# Tuning a minibinder against a fungal UBA-like domain

The starting design was a 91-residue helical minibinder, modelled with its first and fourth helices lying against a nascent polypeptide-associated complex subunit alpha-like UBA domain-containing protein from Agaricales. All structures and binding effects described here came from computation, not from experiment.

Target sequence: MEDAFRPGGFLEKPPIKHSAAPAKESVTLKKEDVDVIVHEFEVTKAQAEKILSEAGGDLKQALESLIYPKP

Starting design: SNSPAARAATAIIPQAVNILLNLVGMMQKAGKKIIPVPKKSVRDMRRLLREASSPDVRRVLREALRHMKKGTISLRDTARLLHKFAKLPNP

Predicted structure:
């Protein structure tokens, strides 16, 4: 019984919380979407990244928030 | 202000924005930066132009139609049009 050899310990249950690395980049932002926001809405790259990140990487939602800002 | 449909029927700019935002959504779902424009979208935008009275709104609606009538539209042009509608003054 050499199951311990490949403990599949990875299969078993590594506590999933240990990969809580700095999650600020955990939302994958497409460069093309950031560029569209920067060029067409005339905002800085930092602003575009913030808006897109707050929208969870969803370009439609990011554009909607640019058009209808909350307070 | 109860019914989103009633507000959409009375306001030109929000309706045009909604059409364009839906095109962006289609591009996202397809993973593409250029998509074919649905005939309904062209028809609806043309109706908005007939109903609009503001010269500035009509100018942007005509620009939107010029792009959409080509049969396809790019993400860049759609976003540019969205920004133009967003900059229009409230009536």
């Amino acid at each position: 019984m050499e199951d311990a050899f490949r403990p599949g310990g990875f299969l078993e249950k590594p506590p999933i919380k240990h990969s809580a690395a700095p999650a600020k980049e955990s939302v994958t932002l497409k460069k093309e979407d950031v560029d569209v926001i920067v060029h067409e809405f005339e905002v800085t790259k930092a602003q575009a990244e913030k808006i897109l990140s707050e929208a969870g990487g969803d370009l439609k939602q990011a554009l909607e928030s640019l058009i209808y800002p909350k307070p | 202000s109860n019914s989103p449909a009633a507000r959409a029927a009375t306001a030109i700019i929000p309706q045009a924005v909604n059409i364009l935002l839906n095109l962006v959504g289609m591009m996202q779902k397809a993973g593409k930066k250029i998509i074919p424009v649905p005939k309904k979208s062209v028809r609806d935008m043309r109706r908005l132009l007939r109903e609009a009275s503001s010269p500035d709104v009509r100018r942007v609606l005509r620009e939107a139609l010029r792009h959409m009538k080509k049969g396809t539209i790019s993400l860049r042009d759609t976003a540019r049009l969205l920004h133009k509608f967003a900059k229009l003054p409230n009536p």

On the binder's first helix, V17 rested against the target's I67 and Y68, while L21 and V24 covered the target's L59, K60, L63 and E64. Binder N22 and Q28 hydrogen-bonded to target K60, Q28 through that residue's backbone, and K33 in a binder loop touched target E32.

On the fourth helix, L75 met the target's V36 and L59. Binder R76, A79, R80 and H83 surrounded target E40, with R76 forming a salt bridge. Farther along, L82 lay against the target's F41 and I67, and A86 also touched I67.

Each mutant was made from the best design so far and compared with it. All changes were to the binder.

## 1. L75M+A79E

For this binder, L75M+A79E was predicted to hinder binding severely. L75 had sat against the target's V36 and L59, and A79 against its E40, but the mutant could not be placed reliably. Both new side chains are longer and may have crowded the interface, though their effects could not be separated. The starting design stayed.

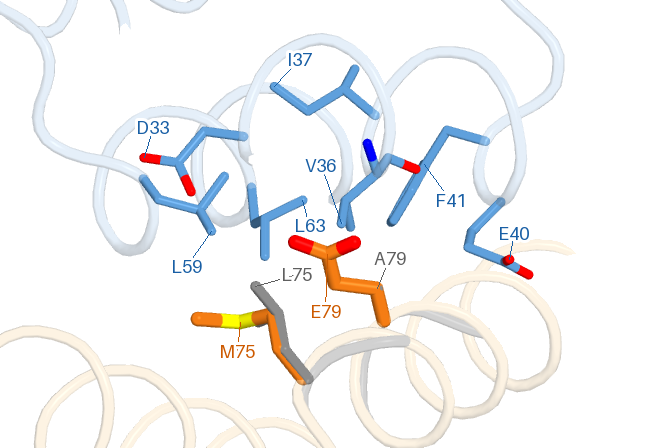
L75M+A79E laid onto the earlier design's pose near target V36, E40 and L59, with old side chains gray, new ones orange and target residues blue. Only one of the repeated predictions is pictured each time, with dashes for its possible hydrogen bonds; the text follows the consensus of the predictions, so the two can differ.

## 2. L75P

Predicted affinity for the target after L75P was greatly reduced. Proline only grazed the target's V36 and L59, where leucine had made firm contact. Binder A79 gained a contact with target L63, but L82 and H83 lost theirs with target F41 and E42, respectively. Proline lacks a backbone amide hydrogen and has little reach, so it probably disturbed the helix while leaving the hydrophobic patch poorly covered.

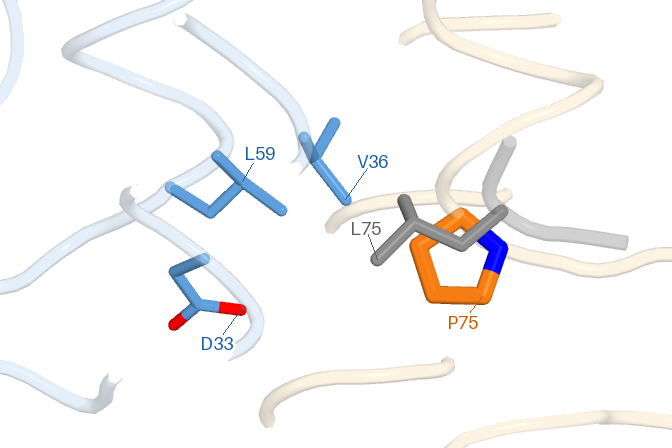
L75P beside target V36 and L59.

## 3. L21Y

On this prediction, L21Y would make binding far weaker. The first-helix leucine had lain along the target's K60 and E64, whose charged tips sit on nonpolar stems. With tyrosine, no dependable binding arrangement emerged. A broad, rigid ring may have been too much for the space between the helices.

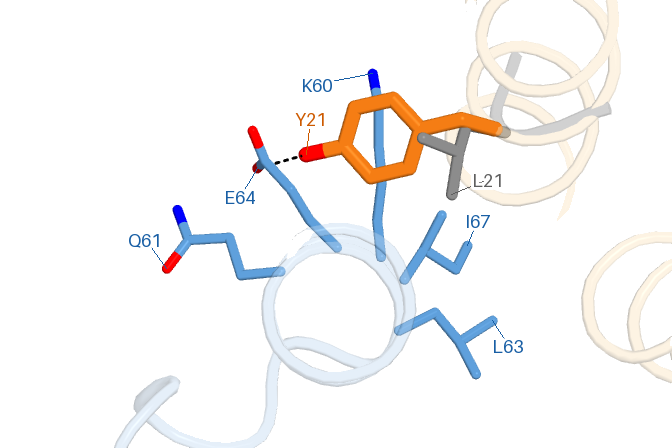
L21Y near target K60, L63, E64 and I67.

## 4. L82A

Modelled binding with L82A worsened. Leucine had spanned the target's F41 and I67, whereas alanine merely brushed I67, and neighbouring H83 lost touch with target E42. Trimming a leucine to a methyl group buries less nonpolar surface, which probably explained the loss.

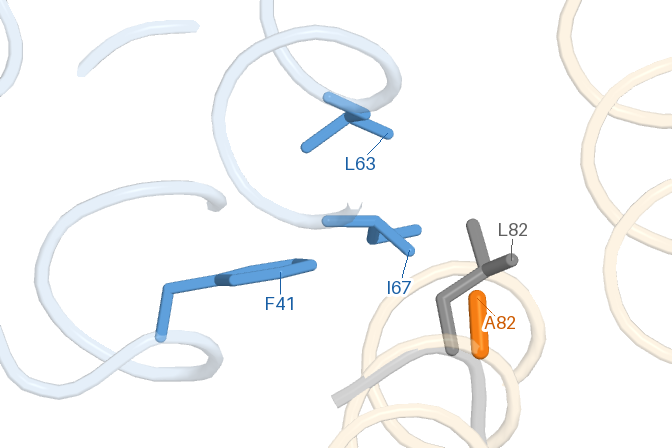
L82A facing target F41, L63 and I67.

## 5. A79D+R80Q

With A79D+R80Q, affinity for the target was expected to decrease sharply. Both original residues had touched target E40, and the mutant's position on the target was uncertain. Aspartate added bulk and negative charge beside that glutamate, while glutamine removed a positive charge. Either change could have contributed.

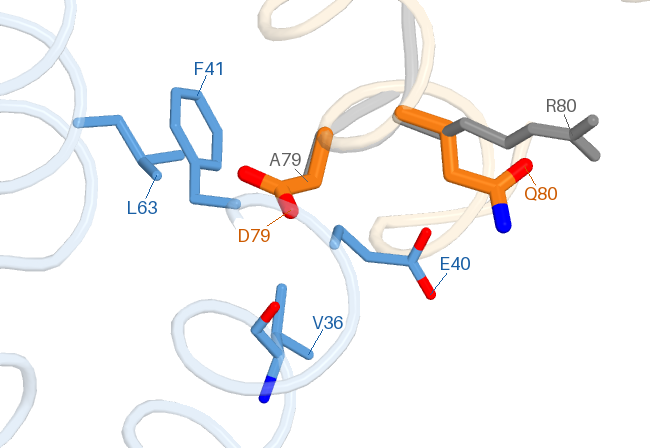
A79D+R80Q laid onto the earlier design's pose near target V36, E40 and F41.

## 6. L75R+R76K

Grafting L75R+R76K onto the best design so far greatly loosened its predicted grip. R75 still touched the target's V36 and L59 and added salt bridges to its E32 and D33. K76 stayed against target E40 but lost the salt bridge arginine had made. The new ion pairs did not ensure a better design, perhaps because charged groups are costly to pull out of water beside a hydrophobic patch. Neither change was tested alone.

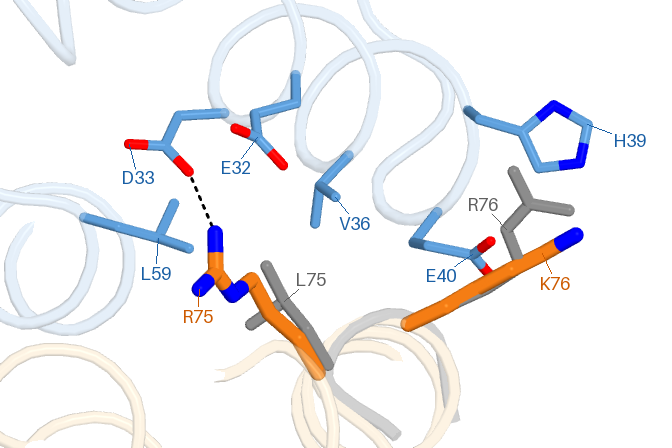
L75R+R76K among target E32, D33, V36, E40 and L59.

## 7. V17T+L82N

V17T+L82N hindered modelled binding severely. Binder V17 and L82 had both touched target I67, with V17 also reaching target Y68 and L82 reaching target F41. The mutant yielded no trustworthy complex. Both changes brought polar groups to a largely nonpolar surface, a plausible cause, although their shares were unknown.

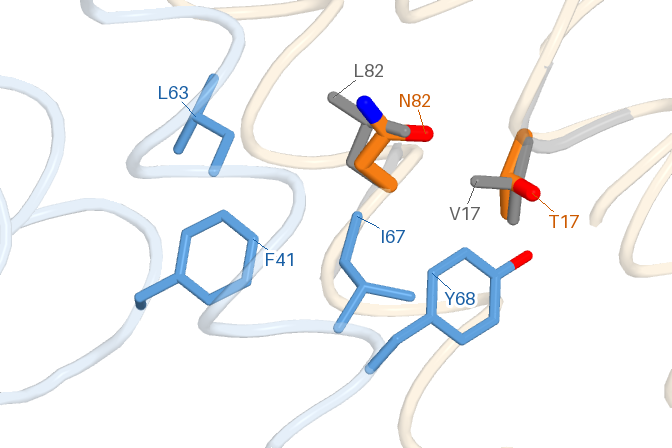
V17T+L82N laid onto the earlier design's pose near target F41, I67 and Y68.

## 8. A79Q

After A79Q, computed affinity fell steeply. Alanine had fitted against target E40, while glutamine left the binder without a reliable placement. This change was isolated and uncharged, so repulsion could not explain it. More likely, the helix passed too close to the target here to admit a larger side chain, which would also fit the earlier glutamate and aspartate mutants.

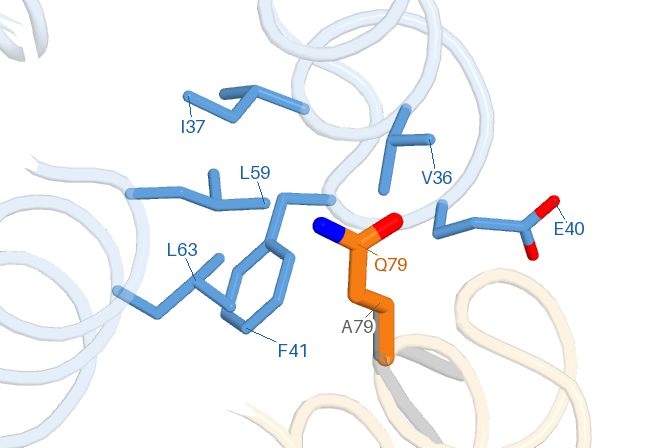
A79Q laid onto the earlier design's pose near target V36, E40, F41 and L63.

## 9. L82F+H83F

The prediction for L82F+H83F was much weaker binding. L82 had met the target's F41 and I67, while H83 had touched its F41 and E42 and hydrogen-bonded to the E40 backbone. The mutant's binding arrangement could not be determined with confidence. Phenylalanine may have overfilled position 82, and at position 83 it could not offer histidine's side-chain hydrogen bond. Either might have mattered.

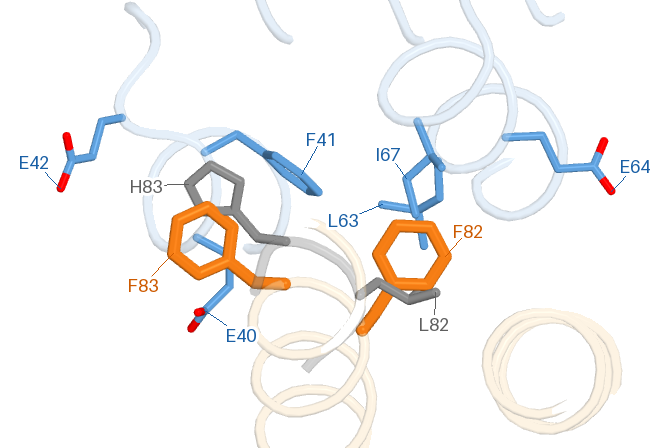
L82F+H83F near target E40, F41, E42 and I67.

## 10. R76M

Predicted binding with R76M worsened greatly. Methionine touched the target's V36, H39 and E40, but the salt bridge to E40 disappeared and binder L82 slipped away from target F41. Wider contact apparently did not replace what arginine supplied. Since the earlier lysine mutant also fared badly, arginine's reach and hydrogen-bonding head may have mattered as well as its charge.

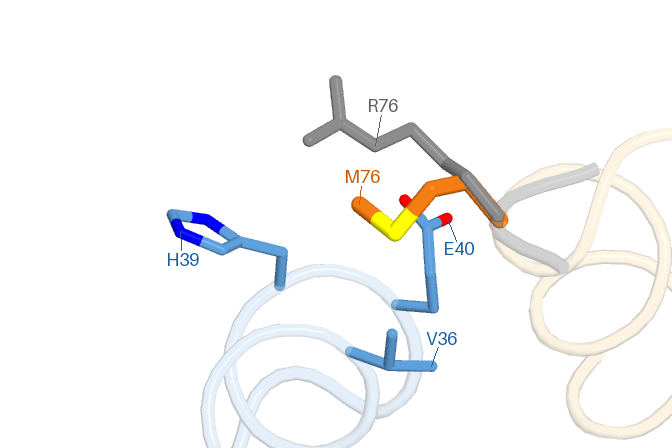
R76M beside target V36, H39 and E40.

## 11. P14R+L81I

With P14R+L81I, affinity for the target was expected to increase. Proline in the first helix had only grazed target Y68, whereas arginine settled against it. Neither leucine nor isoleucine at position 81 made lasting contact with the target. Arginine's long stem and flat head suit an aromatic ring, and removing proline may have steadied the helix, but an indirect benefit from L81I could not be excluded. Both changes were carried forward into the new best design so far.

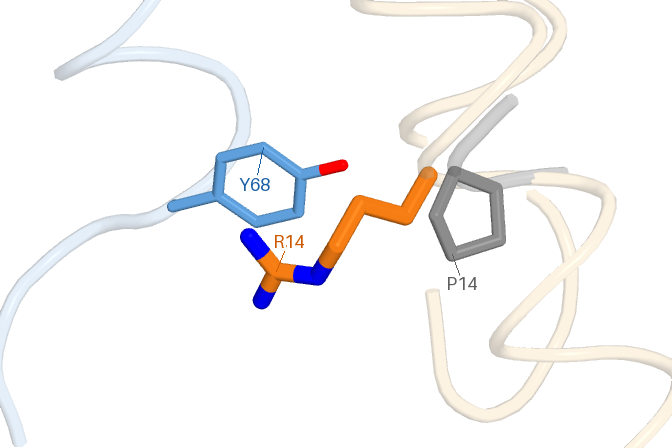
P14R beside target Y68.

## 12. Q28H+L82V

Adding Q28H+L82V to the best design so far greatly loosened its modelled hold. H28 touched target D58, giving up glutamine's contact with target L59 and its hydrogen bond to the K60 backbone. The shorter V82 kept target I67 but no longer reached F41.

Elsewhere, binder L21 and H83 gained contacts with target I67 and E40, while V17 and H83 lost those with target Y68 and E42. The damage could have come from either change, and neither was kept.

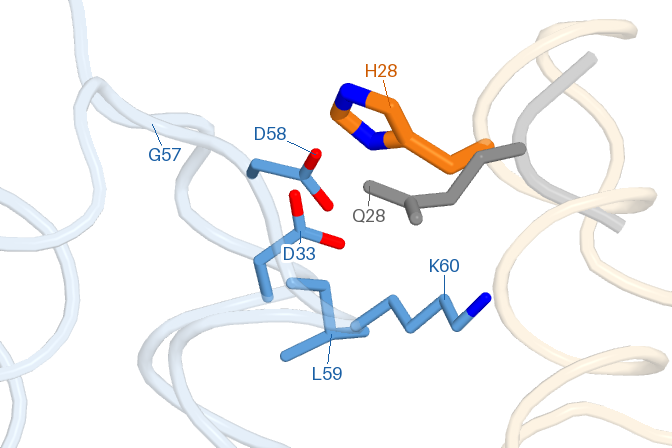
Q28H near target D58, L59 and K60.

## 13. P89L

For this binder, P89L was predicted to help binding. Proline at the end of the fourth helix had made no lasting target contact, but leucine reached target Y68. Binder N90 also gained a hydrogen bond to the backbone of target I67, Q28 gained one to target D58, and H83 rested against target E40. Leucine probably both covered the aromatic ring and favored a more regular helix end. P89L joined P14R+L81I in the best design so far.

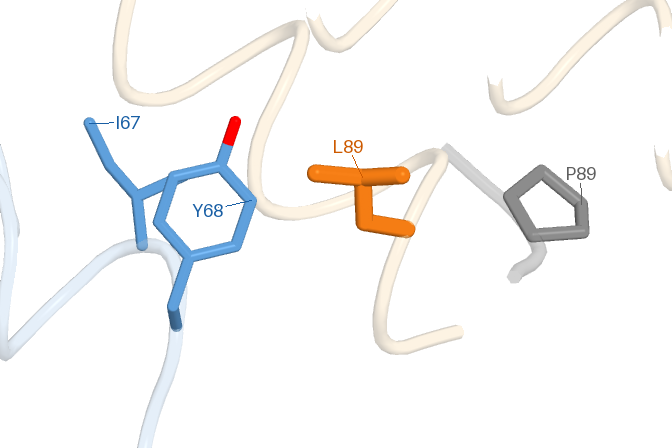
P89L beside target I67 and Y68, with the old binder laid onto the new pose.

## 14. N22Q

Predicted affinity after N22Q was essentially unchanged. Asparagine in the first helix had hydrogen-bonded to target K60, while the longer glutamine found no regular partner. That bond was apparently worth little, perhaps because water could replace it. N22 was retained.

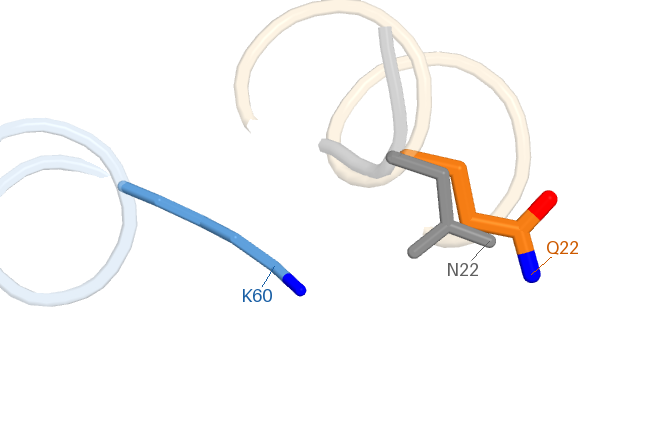
N22Q near target K60.

## 15. V17G

On this prediction, V17G would make binding weaker. Valine had covered the target's I67 and Y68, but glycine scarcely touched Y68. Binder L21 picked up target L63 and I67, and the R14 backbone hydrogen-bonded to target Y68, while N90 lost contact with target P69. These adjustments apparently did not repay the missing nonpolar side chain, and glycine may also have loosened the helix. The change was dropped.

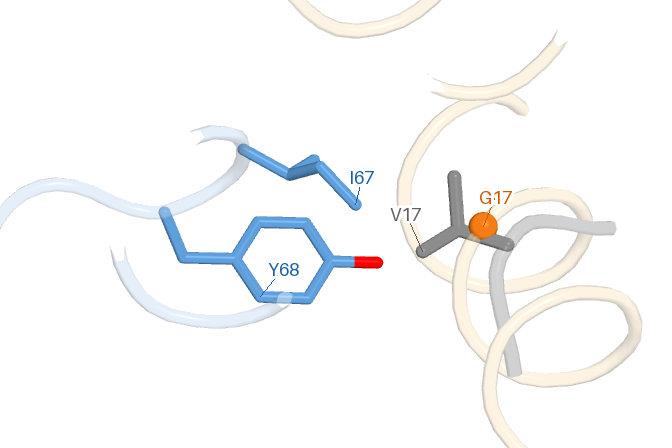
V17G facing target I67 and Y68.

## 16. R14Q+A79K

Computed binding with R14Q+A79K worsened greatly. R14 had lain against target Y68 and A79 against target E40, but no credible complex was obtained for the mutant. Lysine might seem a natural partner for E40, yet the result again fitted a shortage of room at position 79. The contribution of R14Q remained unknown.

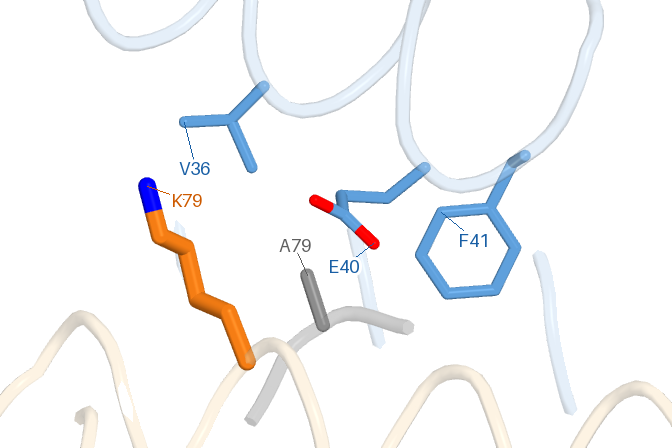
A79K near target V36, E40 and F41.

## 17. R76Y+A79K

With R76Y+A79K, affinity was expected to drop sharply. Both original residues had touched target E40, although R76 no longer formed its salt bridge in the best design so far. The mutant could not be positioned reliably. A rigid ring and a long lysine on successive helical turns may have crowded the site, but neither could be blamed alone.

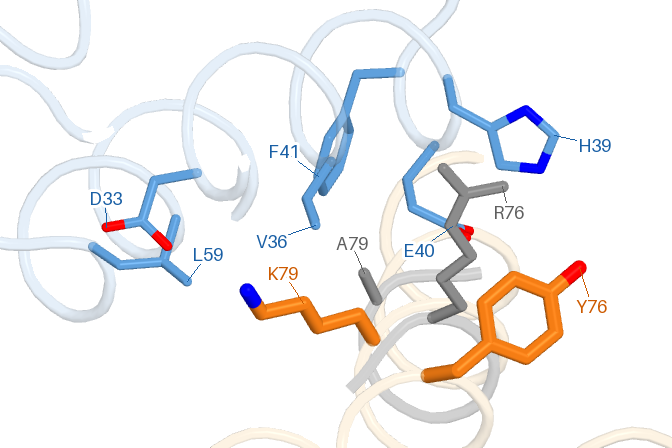
R76Y+A79K near target V36, H39, E40 and F41.

## 18. R80H

Grafting R80H onto the best design so far left its predicted grip about the same. Arginine by now only brushed target E40, whereas histidine hydrogen-bonded to it. As at position 22, a hydrogen bond made little difference, perhaps because it merely replaced one to water. The change was not kept.

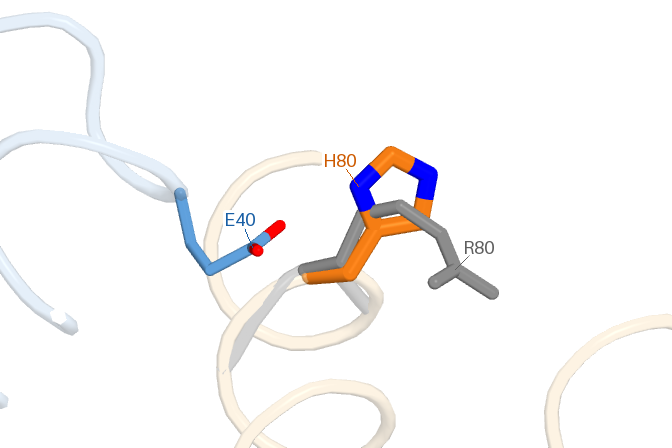
R80H beside target E40.

## 19. R80K

For this binder, R80K was predicted to be roughly binding-neutral. Lysine kept the positive charge and sat more firmly against target E40 than arginine had. Together with the histidine result, this suggested a tolerant position at the edge of the interface. R80 stayed.

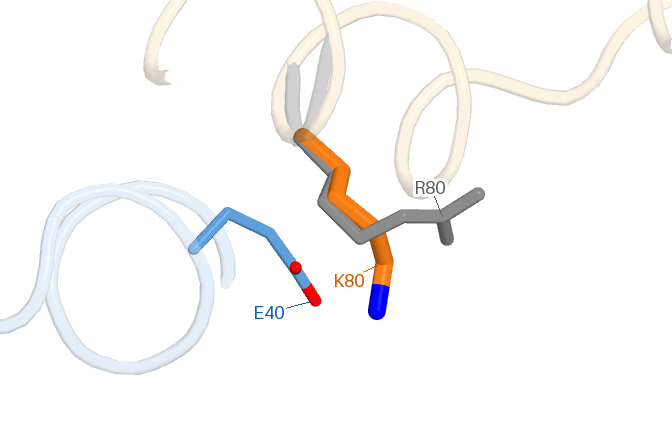
R80K beside target E40.

## The resulting design

The best design overall carried P14R+L81I+P89L. Its predicted binding was far better than that of the starting design, and its interface was modelled with confidence.

Final sequence: SNSPAARAATAIIRQAVNILLNLVGMMQKAGKKIIPVPKKSVRDMRRLLREASSPDVRRVLREALRHMKKGTISLRDTARILHKFAKLLNP

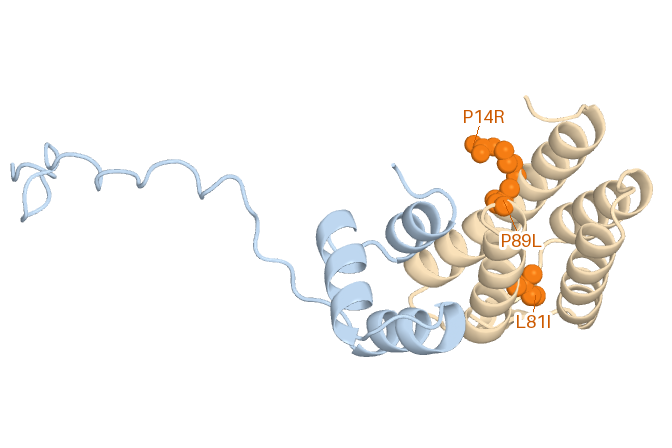
The whole final complex, with the target pale blue, the binder pale orange and the side chains that differ from the start as orange spheres.

## What this target wants from a binder

The predictions favored medium-sized aliphatic side chains over the target's hydrophobic surface: L75 against V36 and L59, L82 against F41 and I67, and V17 against I67 and Y68. Binder L21 also suited the stems of target K60 and E64 better than tyrosine did. Shrinking positions 17 or 82, or putting proline at 75, weakened predicted binding, and mutants with polar groups at these positions fared poorly too.

Around target E40, the predictions favored a small alanine at binder position 79 and arginine at 76. Every mutant with a larger residue at 79 did much worse, whatever its charge. Binder Q28 and H83 made hydrogen bonds to the target's backbone and seemed worth keeping, though neither was changed alone. Positions 22 and 80 tolerated the single polar changes tried, without gain.

Both predicted gains came with replacing a proline by a longer side chain that reached target Y68. The evidence was clearest for L89, since R14 arrived together with I81. Overall, the predictions favored covering that tyrosine, preserving the aliphatic core and avoiding extra bulk where the helices met closely.